The target is a DUF1857-domain-containing protein from Gloeophyllaceae.

Target sequence: MVYPIVATRAVPSTITREQLWKGLKVKAREPRGFTPITECEVLSEHKTGLSRRIVLEGLTIHEDVEFVEPYWATFKMRETGTEVLNLISVDEKGQTFLTFTFKVIFPGTEEGSEAEKEKGRGMEKMATSAVEMTIVQVEKLVKEGKL

Starting binder: MEKKEEEKKEKKKKIKRFVKLIREAEKQGNIDLAYALYSVLVFVIHGYVDFPDFFDMVDMVVEEYS

Predicted structure:
Amino acid sequence: MVYPIVATRAVPSTITREQLWKGLKVKAREPRGFTPITECEVLSEHKTGLSRRIVLEGLTIHEDVEFVEPYWATFKMRETGTEVLNLISVDEKGQTFLTFTFKVIFPGTEEGSEAEKEKGRGMEKMATSAVEMTIVQVEKLVKEGKL
Amino acid sequence: MEKKEEEKKEKKKKIKRFVKLIREAEKQGNIDLAYALYSVLVFVIHGYVDFPDFFDMVDMVVEEYS
């Protein structure tokens, strides 16, 4: 079963859209400050993306990353085919939003079941936390003059 | 300062425990559980685990596939 999760947060006015986009590109190449990832190596690059190997407490993961400058980044995990989108949008009032979408896989879980609903609630909390922590780290980098 | 170091140690402990569950599922050949735990992992590698209920959800996933 492929299960979609989406989370969005308004981005504080202390962060410009350009700073946020630079931050997402930094996160893709150097995730240690944004995430618990312990190592990251860019294995190859092309015009619009990169391939990376990350390590989380000894577990190695491979992701293919594509950038649609300056709007979004997509990540595909080679091990399972799970996908993440990091999307920047701006409303008519100039408010910037950061949205993450996750397409994840739970084999055999029945659509509409209580197991699906319970996982969905937990995943919504995790997705929200991921967006919030990304904004927090971007804000920190802005304050430090690094973005 | 002691609180920040305690929080860092606690988060690392959570991640180590979680990774062990993935490796155990792979070692036992429980492919469906491994996929499900990798699905949870994708949220971890794109943000921090920053809520007390994380292992409640992880334990629920393990129980579903066991």
């Amino acid at each position: 079963m492929v299960y979609p999760i989406v989370a969005t947060r308004a981005v504080p006015s202390t962060i410009t859209r350009e700073q946020l986009w630079k931050g997402l590109k930094v996160k893709a190449r150097e995730p240690r400050g944004f995430t618990p990832i312990t190592e990251c190596e860019v294995l190859s690059e092309h015009k619009t993306g990169l391939s990376r190997r990350i390590v989380l407490e000894g577990l190695t993961i491979h992701e293919d990353v594509e950038f649609v400058e300056p709007y979004w980044a997509t990540f595909k995990m080679r091990e399972t085919g799970t996908e993440v989108l990091n999307l920047i949008s701006v409303d008519e009032k100039g408010q910037t939003f950061l949205t993450f979408t996750f397409k994840v896989i739970f084999p055999g879980t029945e659509e509409g079941s209580e197991a699906e609903k319970e996982k969905g609630r937990g995943m919504e909390k995790m997705a929200t936390s991921a967006v919030e922590m990304t904004i927090v780290q971007v804000e920190k980098l802005v304050k430090e003059g690094k973005l | 300062m002691e609180k920040k170091e305690e929080e860092k140690k606690e988060k690392k402990k959570k991640i180590k425990r979680f990774v062990k569950l993935i490796r155990e599922a792979e070692k036992q050949g429980n492919i469906d559980l491994a996929y499900a735990l990798y699905s949870v992992l994708v949220f971890v590698i794109h943000g921090y685990v920053d809520f007390p209920d994380f292992f409640d959800m992880v334990d629920m996933v393990v129980e579903e596939y066991s």

All structures and outcomes here are computed, not measured in an assay.

The first design, Asp53→Tyr with Met60→Leu, is predicted to be about indistinguishable from the starting binder, our baseline. On the binder's third helix, Tyr53 trades a salt bridge with target Lys125 for packing against that lysine and Gly122. Leu60 covers target Glu118 and Lys119 as methionine did. Neither edit is kept.

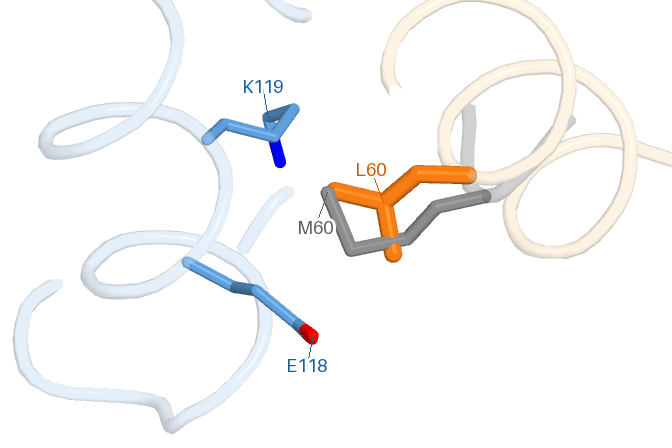
Met60→Leu beside target Glu118 and Lys119, with the old side chain gray, the new one orange and target residues blue. Here and below, any dashes link polar atoms that lie close in one sampled model; the discussion ignores those that don't recur across predictions.

The Lys12→Tyr, Tyr38→Phe, Phe43→Asp mutant is expected to bind far less avidly than the baseline. It has no reliable pose, so only the old contacts can guide us. Phe43, on the second helix, sits among target Phe102, Val104, Met123 and Met126. Burying a carboxylate there would be costly, which makes Asp43 the likeliest culprit.

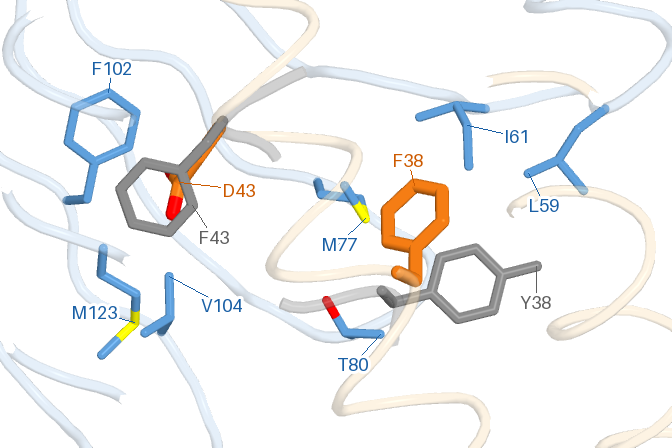
Phe43→Asp and Tyr38→Phe, laid onto the earlier pose, with target Ile61, Thr80, Phe102 and Met123.

With Ser39→Phe, Val42→Ile and Tyr48→Arg, the binder is predicted to underperform the baseline. Phe39 reaches target Thr80 and Thr82 but gives up serine's hydrogen bond to the Ile105 backbone. Ile42 touches more of the target's sheet, and Arg48, in the loop after the second helix, adds backbone bonds to target Gly33 and Phe34. Meanwhile binder Val40 and Phe51 leave target Met126, so the added bulk may disturb the seating.

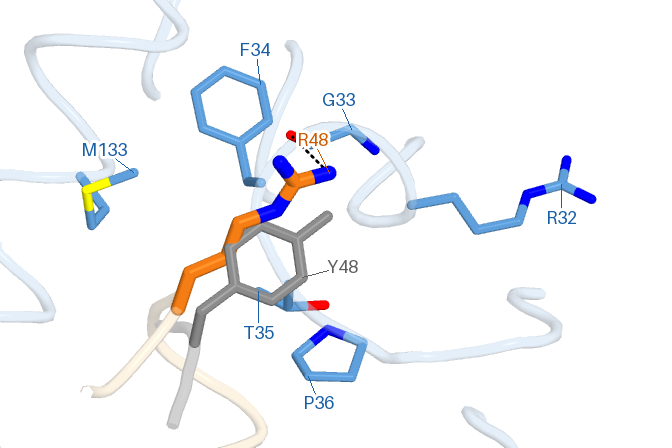
Tyr48→Arg near target Gly33, Phe34 and Met133.

Predicted affinity improves with Lys12→Arg, Val42→Ala and Phe43→Ile. Arg12, on the first helix, still lies against target Glu57. Ala42 only grazes the sheet where valine met target Met77, and Ile43 keeps phenylalanine's hydrophobic partners except target Ile5. Smaller side chains may let the helix settle more comfortably, though no single edit can take the credit. This becomes the baseline.

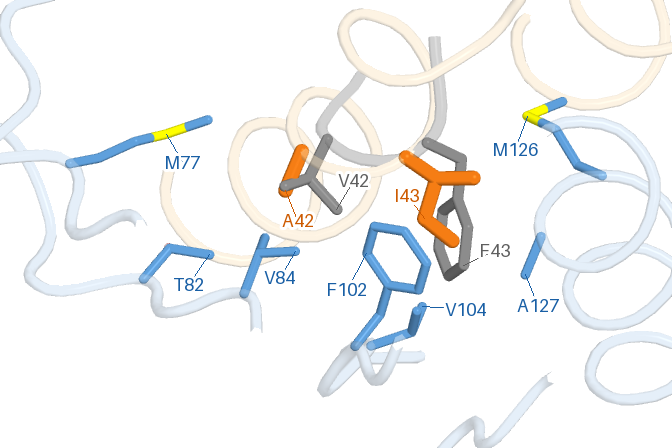
Phe43→Ile and Val42→Ala with target Met77, Phe102, Val104 and Met126.

Versus that baseline, Phe54→Val with Glu64→Arg binds worse in the prediction. Phe54, now resting on target Pro36, becomes a valine that scarcely reaches Met126. Arg64 bonds to the backbone of target Gly108, but replaces a salt bridge to Lys119 with like charges side by side. Lost packing and repulsion could both contribute.

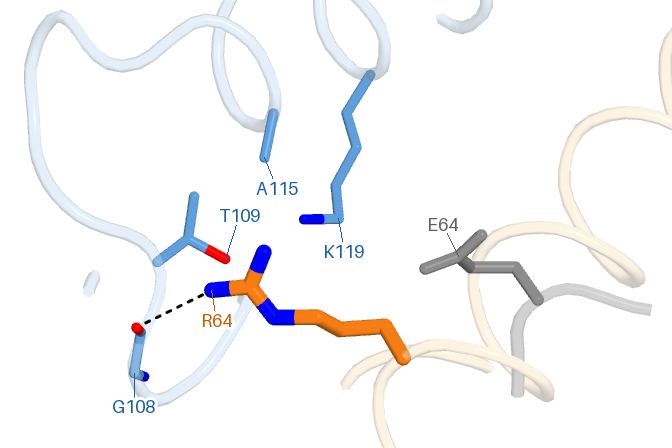
Glu64→Arg near target Gly108 and Lys119, with the old binder laid onto the new pose.

Arg12→Met, Arg23→Phe and Phe54→Lys together come out as probably looser than the baseline. Met12 adds contact with target Pro36. Phe23 lies on target Leu59 but cannot make arginine's hydrogen bond to the Gly58 backbone, and Lys54 finds no stable partner. Both designs that remove Phe54 lose ground, suggesting its ring is useful.

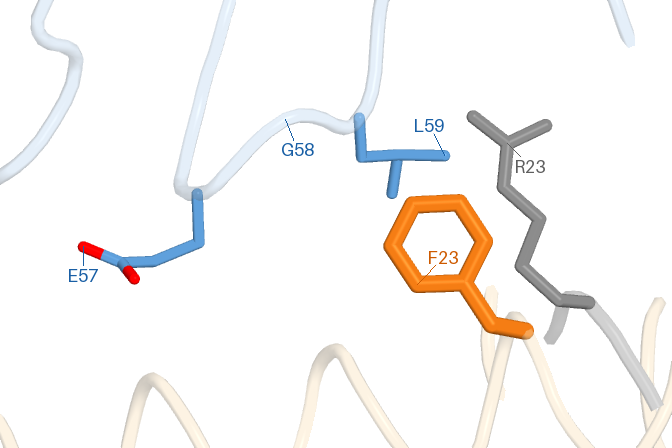
Arg23→Phe beside target Glu57, Gly58 and Leu59.

The Tyr48→Arg, Phe51→Trp mutant should bind far less avidly than the baseline, by prediction. Here Tyr48 hydrogen-bonds to target Lys27 and Thr134 and packs among Phe34, Met133 and Gln137. Arginine keeps only Met133, with a backbone bond to Ser129. Trp51 moves from target Ser129 and Met133 to Pro36, so this end of the binder seems to lose its fit against the target helix.

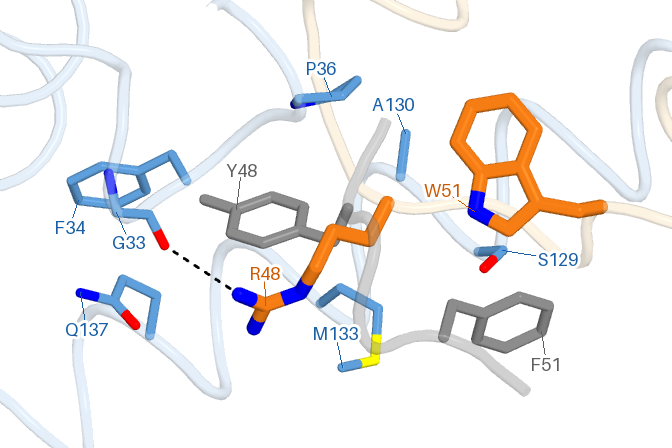
Tyr48→Arg and Phe51→Trp with target Phe34, Pro36, Ser129 and Met133.

With Ser39→Ala and His46→Gln, the binder is expected to outbind the baseline. Ala39 gives up the hydrogen bond to target Ile105 and nestles against Val104 and Phe106, a nonpolar spot that suits a methyl group. Gln46 keeps histidine's packing on target Phe75, Val84 and Phe102 while adding hydrogen bonds to Lys27 and Asn86. Its flexible amide plausibly suits a hydrophobic pocket with polar partners. Both edits enter the baseline.

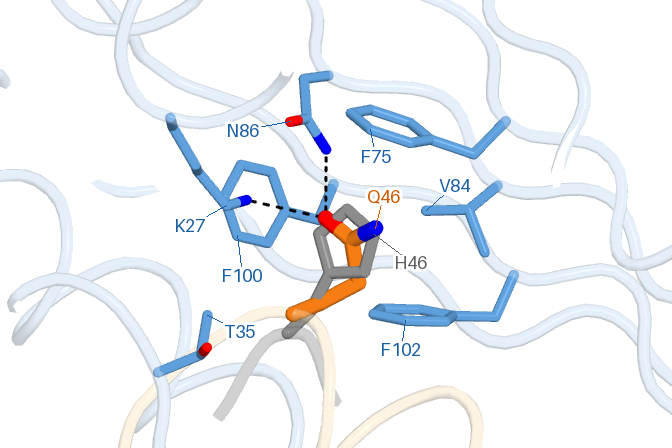
His46→Gln among target Lys27, Phe75, Val84, Asn86 and Phe102.

Predicted affinity is compromised by Ile15→Val with Val40→Leu. The shorter Val15 holds target Leu56 and Glu57 but loses Pro36, while Leu40 shifts from target Met126 to Met123. Either the gap on the first helix or the extra bulk on the second could be responsible.

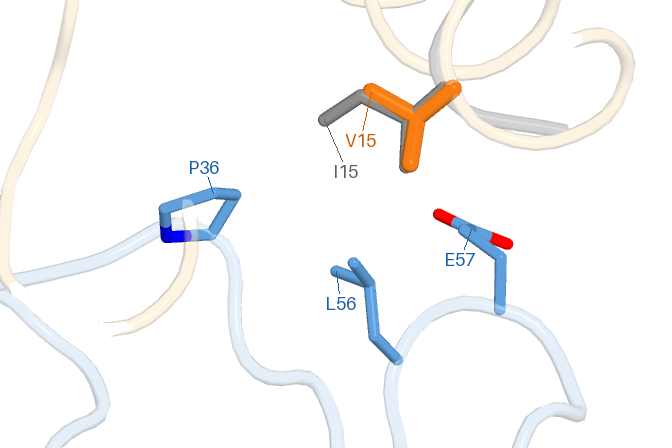
Ile15→Val with target Pro36, Leu56 and Glu57.

Against the baseline, Tyr35→Asp with Met60→Leu is modelled to bind about equally well. Asp35 keeps target Pro107 but loses Thr80 and Ile105, and Leu60 again matches methionine's contacts. The ring at 35 appears dispensable despite its packing. The baseline stays.

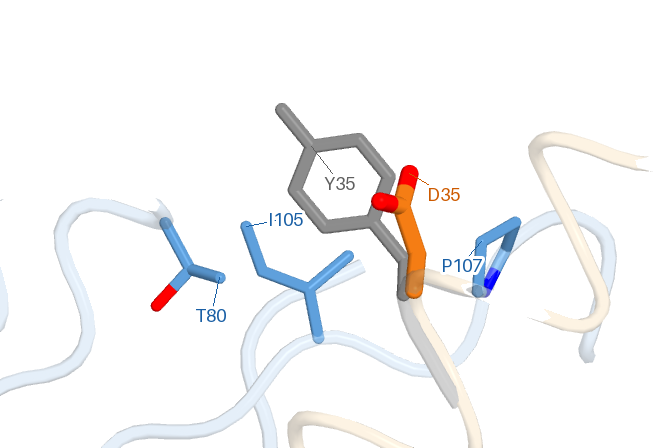
Tyr35→Asp near target Thr80, Ile105 and Pro107.

Glu6→Tyr, Ile43→Val and Tyr48→Asn are together predicted to be much like the baseline. Position 6 makes no lasting target contact either way. Val43 loses target Met123 but holds Phe102, Met126 and Ala127. Tyr48, now lying along the target's Gly33–Pro36 loop, gives way to an asparagine whose hydrogen bonds to the Phe34 backbone may offset the lost ring. None is carried forward.

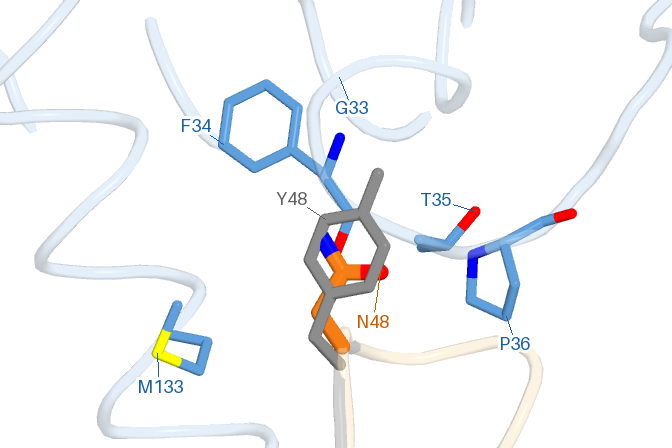
Tyr48→Asn beside target Phe34, Thr35 and Met133.

The Tyr38→Ala, Ile45→Ala, Gln46→Met mutant is expected to bind far less avidly than the baseline. Ala38 loses target Ile61 and Met77, and Ala45 hardly reaches Ile37 and Ile54. Met46 still fills its pocket but cannot make glutamine's side-chain bonds to target Lys27 and Asn86. The central helix loses both packing and polar pairing, and we cannot apportion the cost.

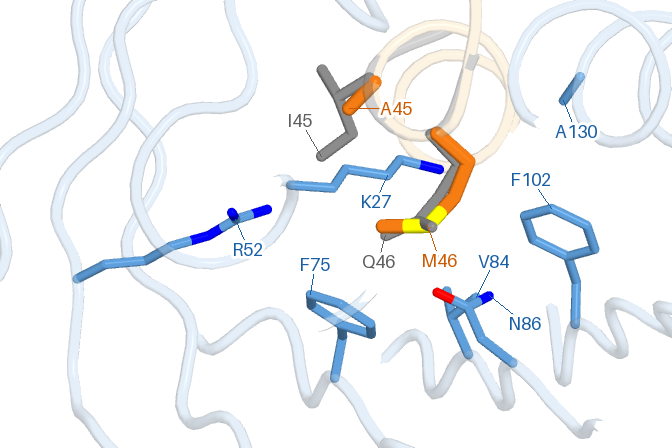
Gln46→Met and Ile45→Ala with target Lys27, Phe75, Asn86 and Phe102.

Carrying Val40→Trp, Ile43→Ala and Gly47→Ile, the binder is predicted to fall far short of the baseline. Trp40 leaves target Met126 for Phe106, Met123 and a bond to the Ile105 backbone. Ala43 retains only target Phe102, probably leaving the hydrophobic site underfilled. Ile47 gains no firm contact and puts a branched side chain where the loop may need glycine's freedom to turn.

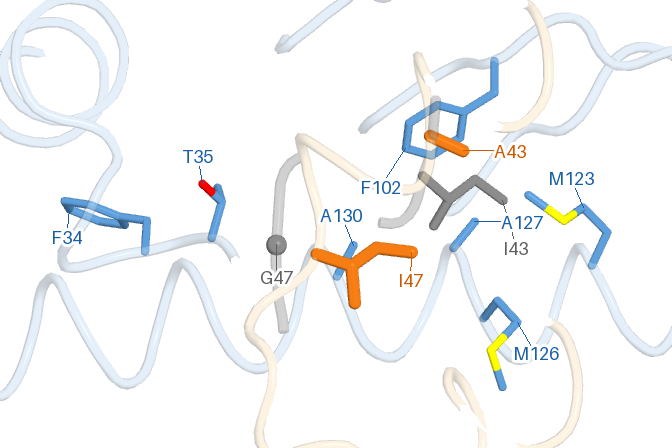
Ile43→Ala and Gly47→Ile with target Phe34, Phe102, Met126 and Ala130.

Predicted affinity drops sharply with Ala36→Phe and Val40→Phe. Phe36 spreads from target Phe106 across Val104 to Pro107, and Phe40 adds Met123 to Met126. But binder Ile15 loses target Pro36 and Leu56, as though the rings push the binder out of position. All three enlargements at 40 occur in losing designs, although never alone.

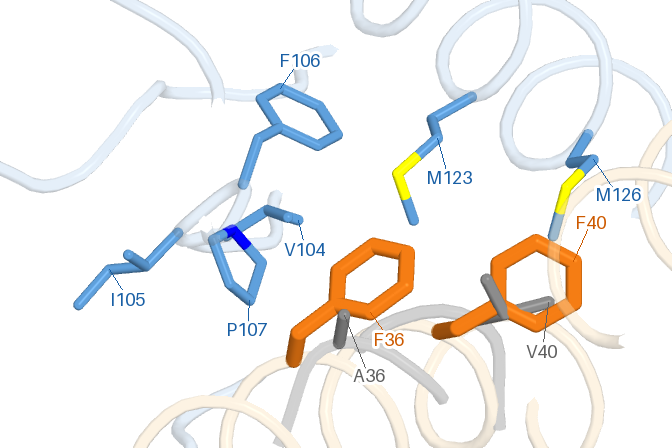
Ala36→Phe and Val40→Phe against target Val104, Phe106, Pro107 and Met126.

Relative to the baseline, Ile22→Val, Gln28→Ala and Pro52→Lys leave predicted binding about the same. Val22 rests on target Leu59, which isoleucine only brushed, and positions 28 and 52 stay clear of the target. These look like peripheral sites, and the baseline is unchanged.

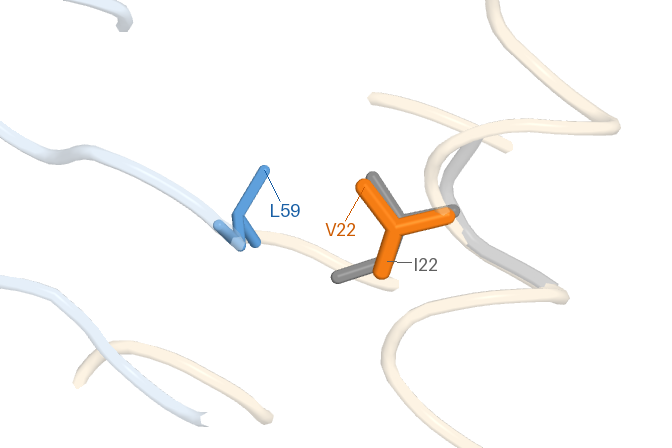
Ile22→Val beside target Leu59.

Val19→Ile, Asp32→Ser and Gly47→Gln come out as probably far looser than the baseline. Ile19 extends from target Leu59 to Leu56 and Glu57, and Ser32 stays on Pro107. Gln47 bonds to the backbone of target Phe34 and meets Ala130 and Met133. These gains do not explain the result, but binder Leu41 and Ile45 lose target Leu59 and Ile37, respectively. Replacing the glycine may again strain the turn.

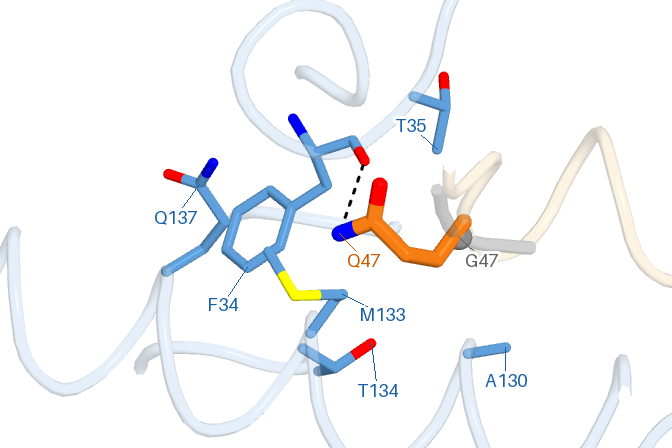
Gly47→Gln with target Phe34, Ala130 and Met133.

The Tyr35→Leu, Tyr48→Thr mutant is expected to bind far less avidly than the baseline. Leu35 keeps only target Pro107, as the tolerated aspartate did, so suspicion falls on position 48. Thr48 touches only target Met133, with neither tyrosine's ring nor asparagine's bonds to the loop. Such bonds cannot be the whole story, since Arg48 also made them in one losing design.

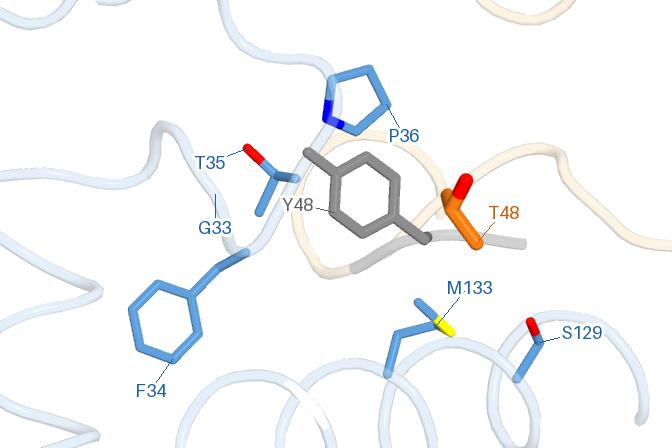
Tyr48→Thr near target Phe34, Thr35, Ser129 and Met133.

With Gln46→Asp, Glu64→Trp and Tyr65→Ser, the binder is predicted to trail far behind the baseline. Asp46 gains a salt bridge to target Arg52, but sits near the like-charged Glu63 and loses Asn86 and Phe102. Trp64 exchanges the salt bridge to target Lys119 for packing, and Ser65 abandons tyrosine's hydrogen bonds to Pro107 and Thr109. The pocket and the binder's C-terminal hold both seem to suffer.

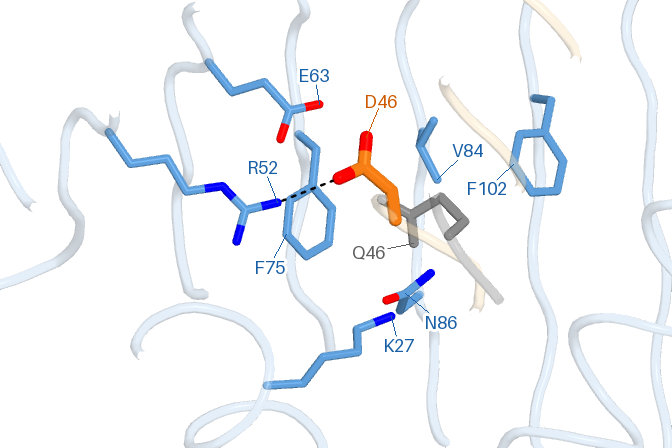
Gln46→Asp among target Lys27, Arg52, Glu63 and Asn86.

The best design overall carries Lys12→Arg, Ser39→Ala, Val42→Ala, Phe43→Ile and His46→Gln. It has a confidently modelled interface and is predicted to bind far better than the start.

Final binder: MEKKEEEKKEKRKKIKRFVKLIREAEKQGNIDLAYALYAVLAIVIQGYVDFPDFFDMVDMVVEEYS

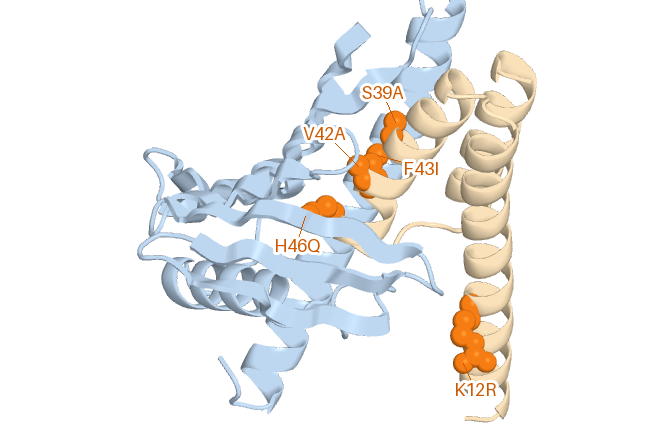
The final complex, with the target pale blue, the binder pale orange and side chains that differ from the start as orange spheres.

The predictions favor a binder whose second helix fits closely against the target without excess bulk, although most single-position preferences are inferred from grouped edits. That means small residues at 36, 39 and 42, valine at 40, and a medium, branched hydrophobe at 43 facing target Phe102 and Met126. Tyr38 and Ile45 supply flanking packing, while a neutral amide at 46 pairs with target Lys27 and Asn86. The following loop does best with glycine at 47 and tyrosine, or possibly asparagine, at 48.

On the outer helices, the predictions favor keeping Ile15, Arg23 and Phe54, an acid at 64 opposite target Lys119, and Tyr65 beside target Pro107 and Thr109. They argue against large rings at 36, 39 and 40, aspartate at 43 or 46, and trimming 38, 43 or 45 to alanine. Extra contacts alone are a poor guide, since several bulkier designs make new ones and are still predicted to bind worse.